Client: The target is a DUF4873 domain-containing protein: MSDDHDLDYSGEGTLVCRGKEIAVGVKIKGYFQPLNGLYTWYGRIDKNDALHAALSGRRTVAVFATPEGRAECVVGDPDFWDRYRISGTSRPPYHIPTTLEEVESIAESEHQG

The starting nanobody is: QVQLQESGGGLVQAGGSLRLSCAASERIDLPLREGWYRQAPGKEREFVATIGVLDTTNYADSVKGRFTISRDNAKNTVYLQMNSLKPEDTAVYYCAAVTVEDDRFIWYWGQGTQVTVSS

Predicted starting complex, target first:
């Protein structure tokens, strides 16, 4: 896994999973893929004992939420450090540049976004 | 090894309807999205419709309002109901599913089924 400088999102959010809300930290990288017509993203959830108690290693569908939005996802496959994979398609609940023009306008707008 | 099998293609008159089905040979556990793509002669494969793990759907503008994607998880089957068909819809239609394994996206594709819409 790359360090934080290579990630599209590193921060906190709420995982809604089997009717429970669990505060989680995540590190996520995303990719535009022409074949699916959508943004695809995956990463890891920082070690979280409440999440592990709820899932015990099982894969499940969930919703990941931040103040910017909500996105459906699949959570599972914990690694050796009990960090669960989080992955999804479509719009994530964080901002991503979607065009070259948007990327260039962000770089030229040197004060607020 | 998961295999996807399309069915329901064929020849239909403009304005008609077809229903495509995509059955998986074994369960894909919680795929991120499943969907349909198509490729007309001399053109690149293009997105048609997808359905996510929470039944969120997305459609290409060219088919919106005419096509409906749905899923029966008990049968491991995804459907594409195609109404008000036009000659422009003529293509090979492919079923697809995507999941993540070992921090990589894994795509499963069917062999394709021909849909031909005559004017």
């Amino acid at each position: 896994m790359s360090d934080d400088h290579d990630l599209d999102y590193s921060g906190e959010g709420t995982l809604v999973c089997r009717g429970k809300e669990i505060a989680v930290g995540v590190k996520i990288k995303g990719y535009f893929q022409p074949l699916n017509g959508l943004y695809t993203w995956y990463g890891r959830i920082d070690k979280n004992d409440a999440l592990h108690a709820a899932l015990s290693g099982r894969r499940t569908v969930a919703v990941f939420a931040t103040p910017e939005g909500r996105a459906e996802c699949v959570v599972g496959d914990p690694d050796f450090w009990d960090r669960y994979r989080i992955s999804g398609t479509s719009r994530p609940p964080y901002h991503i540049p979607t065009t070259l023009e948007e990327v260039e306008s962000i770089a030229e707008s040197e004060h607020q976004g | 090894q998961v295999q996807l099998q399309e069915s329901g293609g064929g020849l239909v008159q403009a304005g008609g309807s077809l229903r495509l089905s995509c059955a998986a040979s074994e369960r894909i556990d919680l795929p991120l999205r499943e969907g349909w793509y198509r490729q007309a002669p001399g053109k690149e494969r293009e997105f048609v419709a997808t359905i996510g793990v929470l039944d969120t759907t997305n459609y290409a503008d060219s088919v919106k309002g005419r096509f409906t994607i749905s899923r029966d998880n008990a049968k491991n089957t995804v459907y594409l109901q195609m109404n008000s068909l036009k000659p422009e819809d003529t293509a090979v239609y492919y079923c697809a599913a995507v999941t993540v394994e070992d921090d990589r996206f894994i795509w499963y594709w069917g062999q394709g089924t021909q849909v031909t819409v005559s004017s």

Consultant: All structures and effects here are computed predictions, not measurements, and real binding may differ.

Client: Numbering each chain sequentially, the first mutant swaps D to L at binder position 29, whose backbone hydrogen-bonds to target R59. Is it a weaker or stronger partner?

Consultant: Weaker, the prediction suggests, with no reliable pose. An acid may suit the positive R59 better than leucine does.

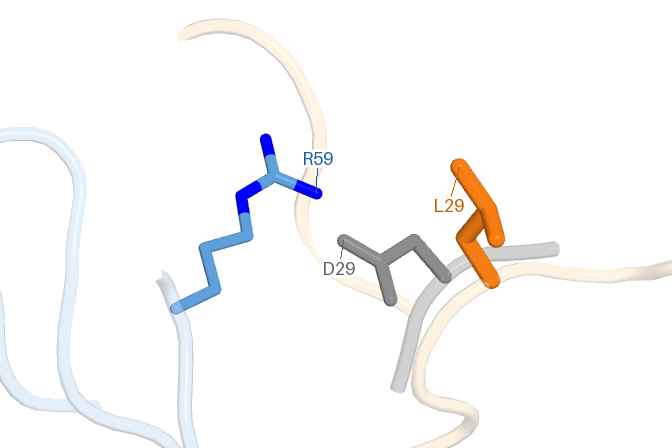
D to L at position 29 near target R59, with the old side chain gray, the new orange and target residues blue. The close-ups each come from a single predicted structure, whose polar contacts are dashed; the text goes by what most predictions agree on, which may be fewer bonds.

Client: Next come L to F at position 32, N to G at 58 and D to R at 102. L32 rests on target V74, S87, G88 and T89, N58 has no stable partner, and D102 grazes target R85. Is this likely to harm binding?

Consultant: Yes, harm is predicted. No dependable pose emerges to separate the three effects.

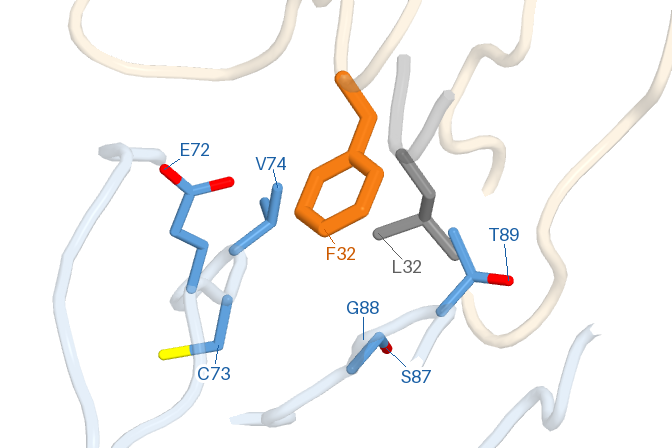
L to F at position 32, with target V74, S87, G88 and T89.

Client: Take R to T at position 33 and W to S at 107. R33 contacts target L38 and T89 and salt-bridges to E72; W107 meets target Q33 and N36. Do these swaps disrupt association?

Consultant: Yes, modelled association is disrupted. The pose is uncertain, but both shorter side chains may lose their reach.

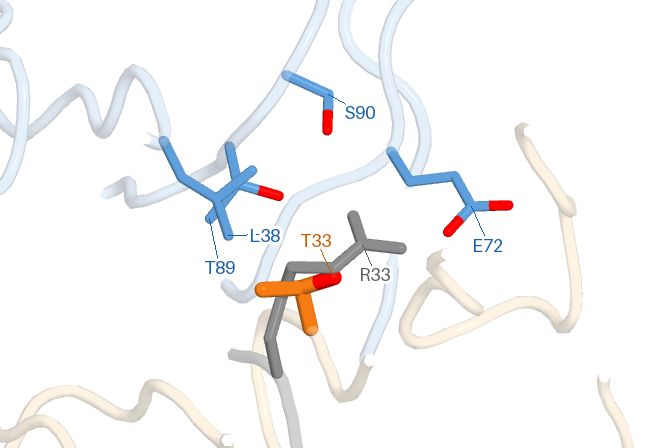
R to T at position 33, with target L38, E72 and T89.

Client: Now T to N at position 56, E to W at 101 and D to S at 103. T56 and E101 brush target E72 and R85 respectively; D103 contacts target Y42 and salt-bridges to R44 and R85. Say whether this raises binding.

Consultant: It doesn't; it lowers predicted binding, so the start remains the baseline. Removing acids near target arginines could be costly, though no trustworthy pose supports that.

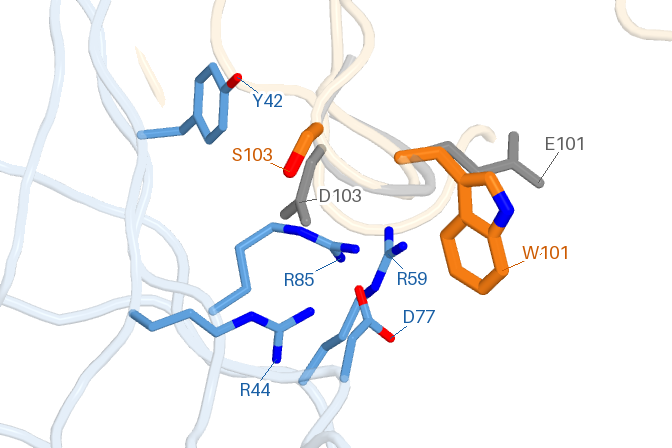
D to S at position 103 and E to W at 101, overlaid on the earlier pose near target Y42, R44 and R85.

Client: What about R to Q at position 33, G to S at 52 and V to P at 53? R33 pairs with target E72, G52 skims it, and V53 lies against target V61, E72 and V74. Weaker or stronger?

Consultant: Stronger, by prediction, and this becomes the baseline. Binder Q33 hydrogen-bonds to target N36, S52 bonds to target E72, and P53 rests on target V74. Proline may steady CDR2, but no swap can take sole credit.

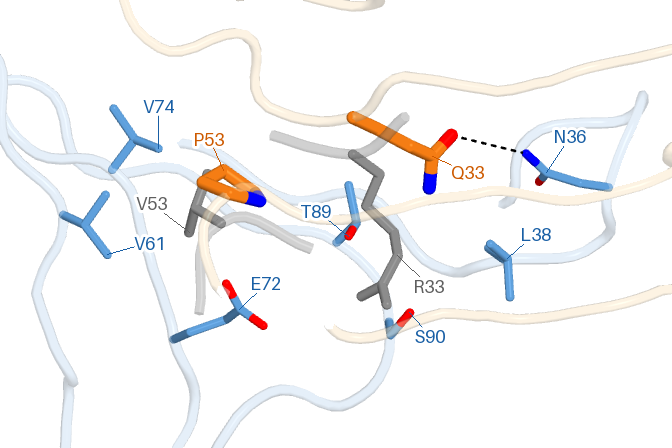
R to Q at position 33 and V to P at 53, with target N36, E72, V74 and T89.

Client: In CDR3, V100 sits against target Y42 and R85. Is V to F at position 100 likely to be harmful?

Consultant: No, it is predicted to help, and joins the baseline. The ring meets target Y42 and S87, probably covering these strands more fully than valine.

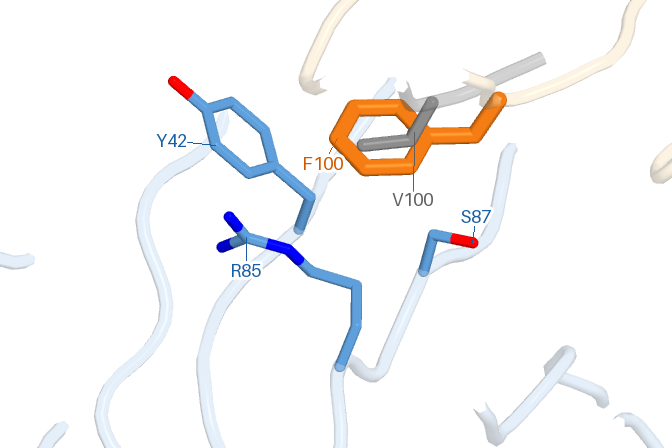
V to F at position 100, with target Y42, R85 and S87.

Client: Consider Q to T at position 33, S to R at 52 and F to S at 105. Binder Q33 now only grazes target L38, T89 and S90, S52 bonds to target E72, and F105 covers target T40, W41 and Y42. Is association disrupted?

Consultant: Yes, in the prediction. T33 and R52 hydrogen-bond to target T89, and S105 to target Q33, but these bonds may not repay the lost aromatic packing.

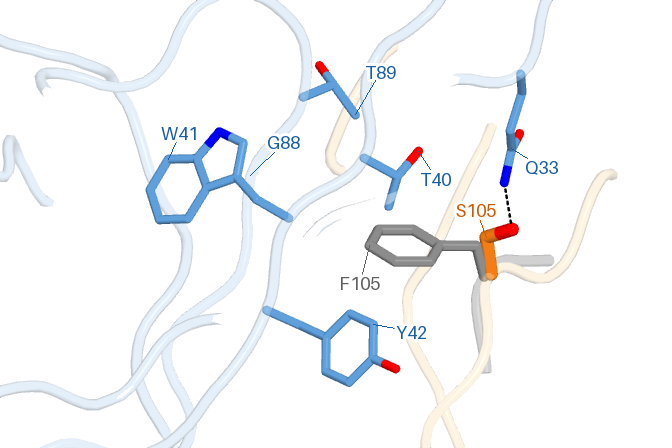
F to S at position 105, with target Q33, T40, W41 and Y42.

Client: Next are L to N at position 30, L to F at 32 and S to Y at 52. L30 lies on target R59, T60 and V74, L32 on target V74 and S87 through T89, and S52 bonds to target E72. Does binding rise?

Consultant: It doesn't; predicted binding falls sharply. N30 loses steady contact, both new rings meet target E72, and the binder shifts. Lost hydrophobic contact and added bulk may both contribute.

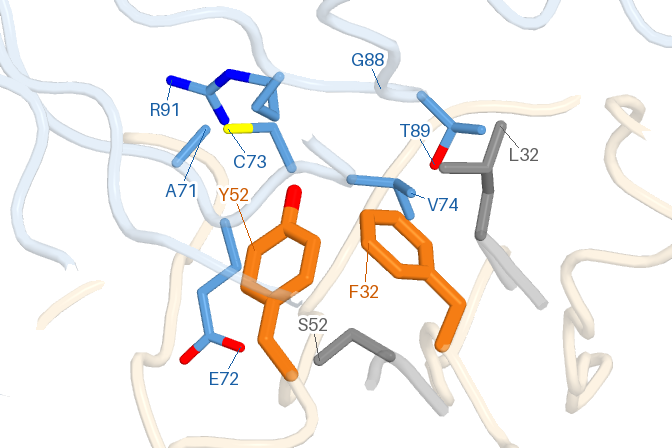
L to F at position 32 and S to Y at 52, with target E72, C73 and V74.

Client: Does Q to N at position 33, in light contact with target L38, T89 and S90, make a weaker or stronger partner?

Consultant: Apparently neither, as modelled, so glutamine stays. N33 hydrogen-bonds to target T89, suggesting either amide fits.

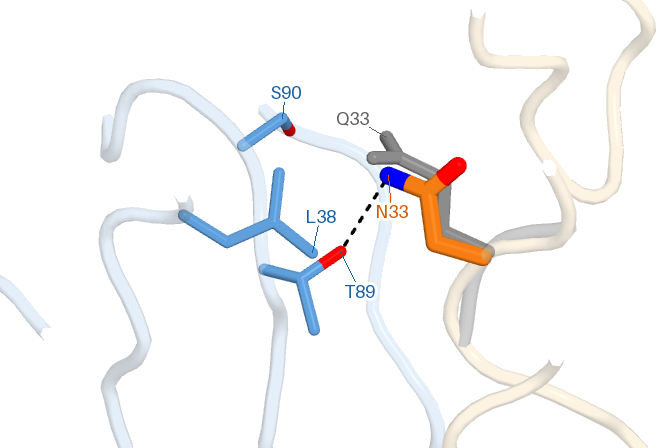
Q to N at position 33, with target L38, T89 and S90.

Client: Is Y in place of the leucine on target V74 and S87 through T89, L to Y at position 32, likely to be harmful?

Consultant: Yes, severe harm is expected, with no credible pose. Tyrosine is probably too bulky to lie against the strand at target G88.

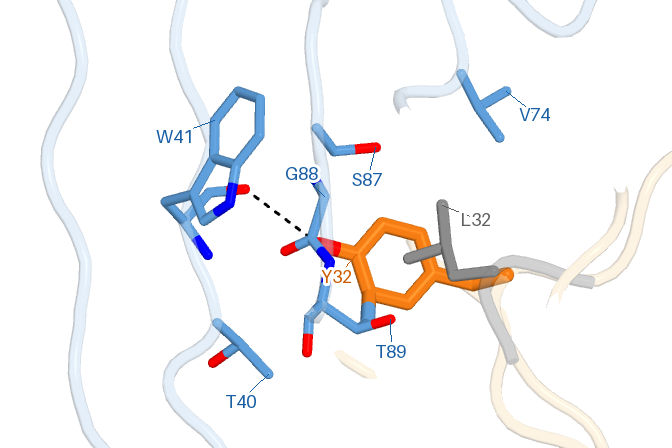
L to Y at position 32, with target V74, S87, G88 and T89.

Client: Take F to L at position 100 and D to N at 103. F100 contacts target Y42 and S87, and D103 salt-bridges to target R85. Does this disrupt association?

Consultant: Yes, computed association suffers. Both new residues contact target Y42 and R85, but the ring is gone and a neutral hydrogen bond replaces the salt bridge. Either loss could matter.

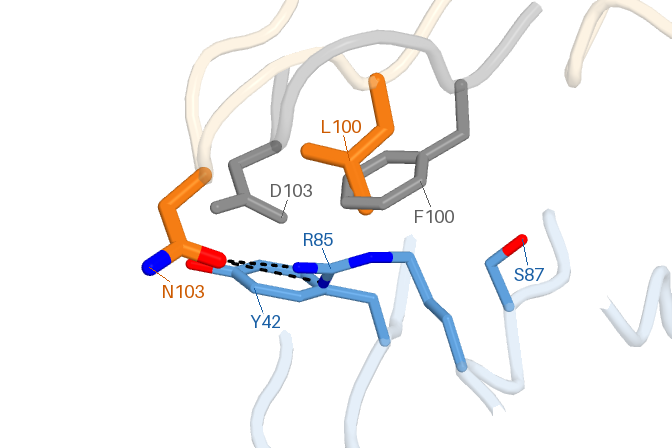
F to L at position 100 and D to N at 103, with target Y42, R85 and S87.

Client: Now L to F at position 30 and S to G at 52. L30 touches target R59, T60 and V74, while S52 bonds to target E72. Say whether this raises binding.

Consultant: It does in the prediction, and both swaps enter the baseline. F30 keeps the same partners, perhaps covering them better. G52 gives up its bond, but binder P53 and T56 gain contacts with target E72, and E101 replaces D29 in pairing with target R59. Either swap could be responsible.

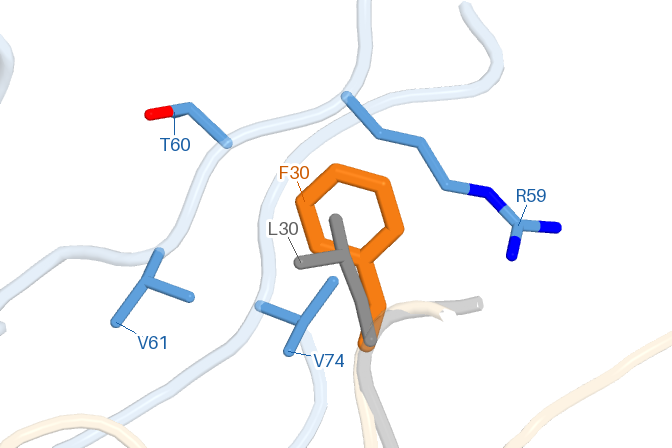
L to F at position 30, with target R59, T60 and V74.

Client: Binder Q33 now hydrogen-bonds to target T89. Is the mutant with Q to P at position 33 weaker or stronger?

Consultant: Much weaker, it appears from the prediction. The bond disappears, the pose moves and binder L32 leaves target S87. Proline may distort CDR1.

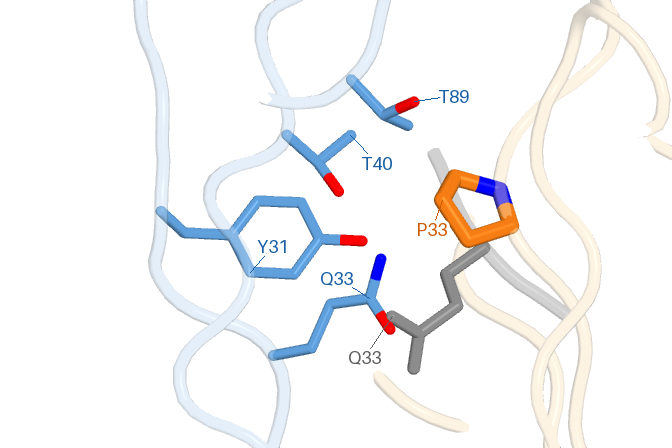
Q to P at position 33, with the old binder overlaid on the new pose near target T40 and T89.

Client: Next, F to I at position 30, L to F at 54 and F to Y at 105. F30 covers target R59, T60 and V74; L54 meets target V61, A62 and E72; F105 lies on target Y31 and T40 through Y42. Is harm likely?

Consultant: Yes, a large loss is predicted. Three packing sites change together, and without a reliable pose the cause stays open.

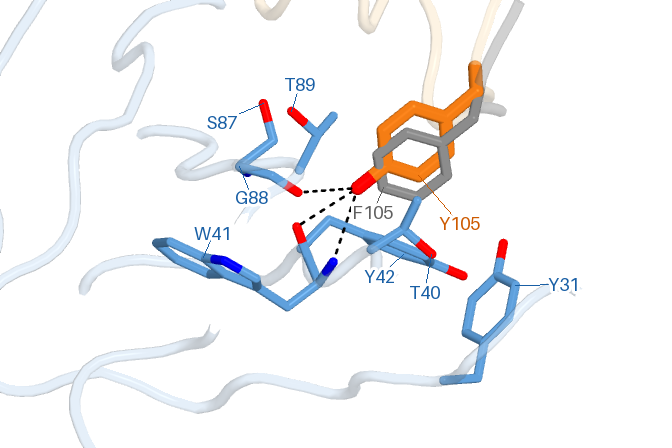
F to Y at position 105, with target Y31, T40, W41 and Y42.

Client: Do D to E at position 103 and F to V at 105 disrupt association? D103 pairs with target R85, and F105 covers that same patch.

Consultant: Yes, disruption is expected. E103 salt-bridges to target R44 and R85, but V105 misses target Y31 and W41. Lost packing may outweigh the added charge pairing.

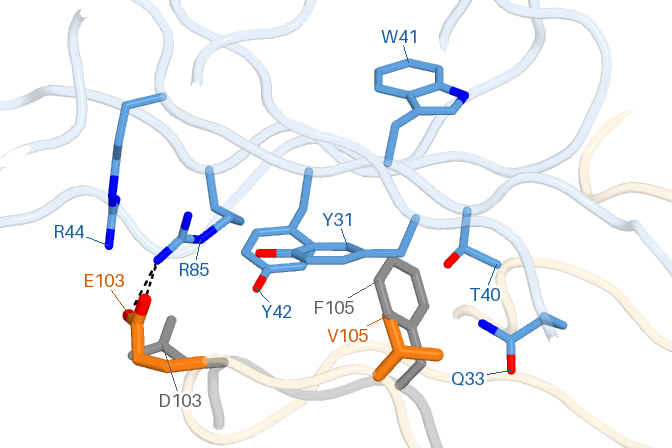
F to V at position 105 and D to E at 103, with target Y31, W41, R44 and R85.

Client: Consider L to Y at position 32 and F to Y at 100. L32 sits by target V74 and G88, and F100 on target Y42, R85 and S87. Say whether binding rises.

Consultant: It doesn't; modelled binding drops steeply, leaving no convincing pose. Y32 does similar damage alone, so this says little about Y100.

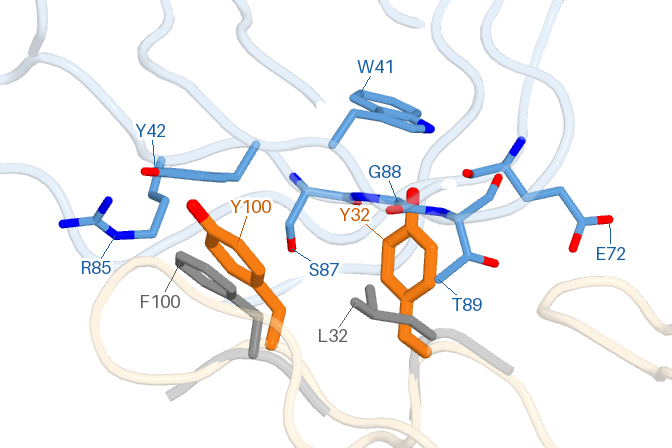
L to Y at position 32 and F to Y at 100, overlaid on the earlier pose near target Y42, S87 and G88.

Client: What of F to Y at position 30, F to A at 100 and W to A at 107? F30 lies around target T60, F100 around target Y42, and W107 on target Q33 and L38. Weaker or stronger?

Consultant: Far weaker, as computed. Y30 keeps its neighbours and adds target V61, while the alanines make little contact. Losing two CDR3 aromatics is the likelier cause.

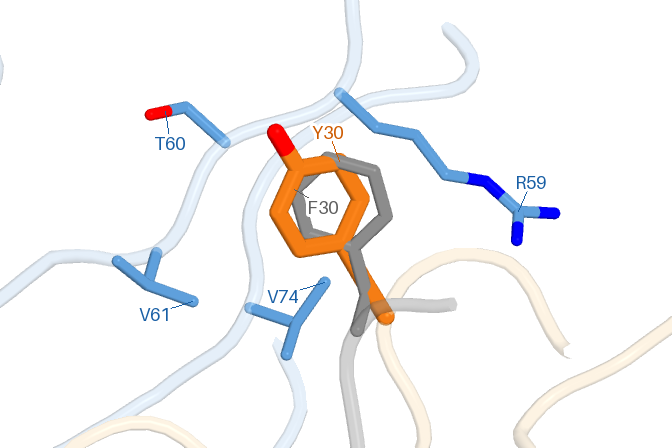
F to Y at position 30, with target R59, T60, V61 and V74.

Client: L54 rests on target V61, A62 and E72, with a backbone hydrogen bond to E72. Is L to R at position 54 likely to be harmful?

Consultant: Yes, very harmful in the prediction. R54 keeps that bond and reaches target V63, but loses A62 as the pose shifts. A long, charged side chain probably suits this largely hydrophobic patch poorly.

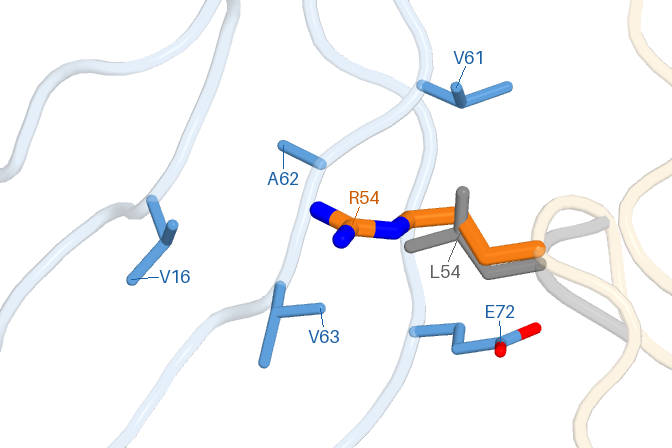
L to R at position 54, with target V61, A62, V63 and E72.

Client: Which design ranks best overall?

Consultant: The one carrying L to F at position 30, R to Q at 33, V to P at 53 and V to F at 100, with glycine back at 52: QVQLQESGGGLVQAGGSLRLSCAASERIDFPLQEGWYRQAPGKEREFVATIGPLDTTNYADSVKGRFTISRDNAKNTVYLQMNSLKPEDTAVYYCAAVTFEDDRFIWYWGQGTQVTVSS

It is predicted to bind far better than the start, with moderate confidence in its interface.

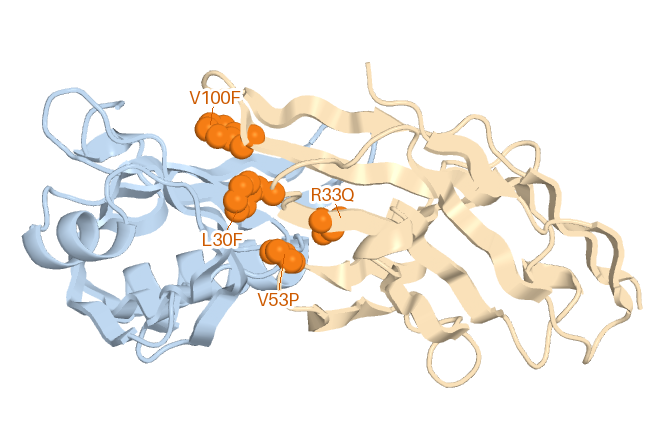
The final complex, target pale blue and binder pale orange, with side chains differing from the start as orange spheres.

Client: What does this target want from a binder?

Consultant: The predictions favor hydrophobic cover across its strands: binder F30 on target R59, T60 and V74, P53 and L54 around target V61, F100 and F105 around target Y42, and W107 by target L38. Binder position 32 appears to need leucine's modest size against target G88. The favored polar contacts are an amide at binder 33 near target T89, CDR2 hydrogen bonds to target E72, and acids at binder 101 and 103 facing target R59 and R85.

Single swaps argue against leucine at binder 29, tyrosine at 32, proline at 33 and arginine at 54. Shrinking the CDR3 aromatics also looks unfavorable, though the evidence at 105 and 107 comes only from combined swaps.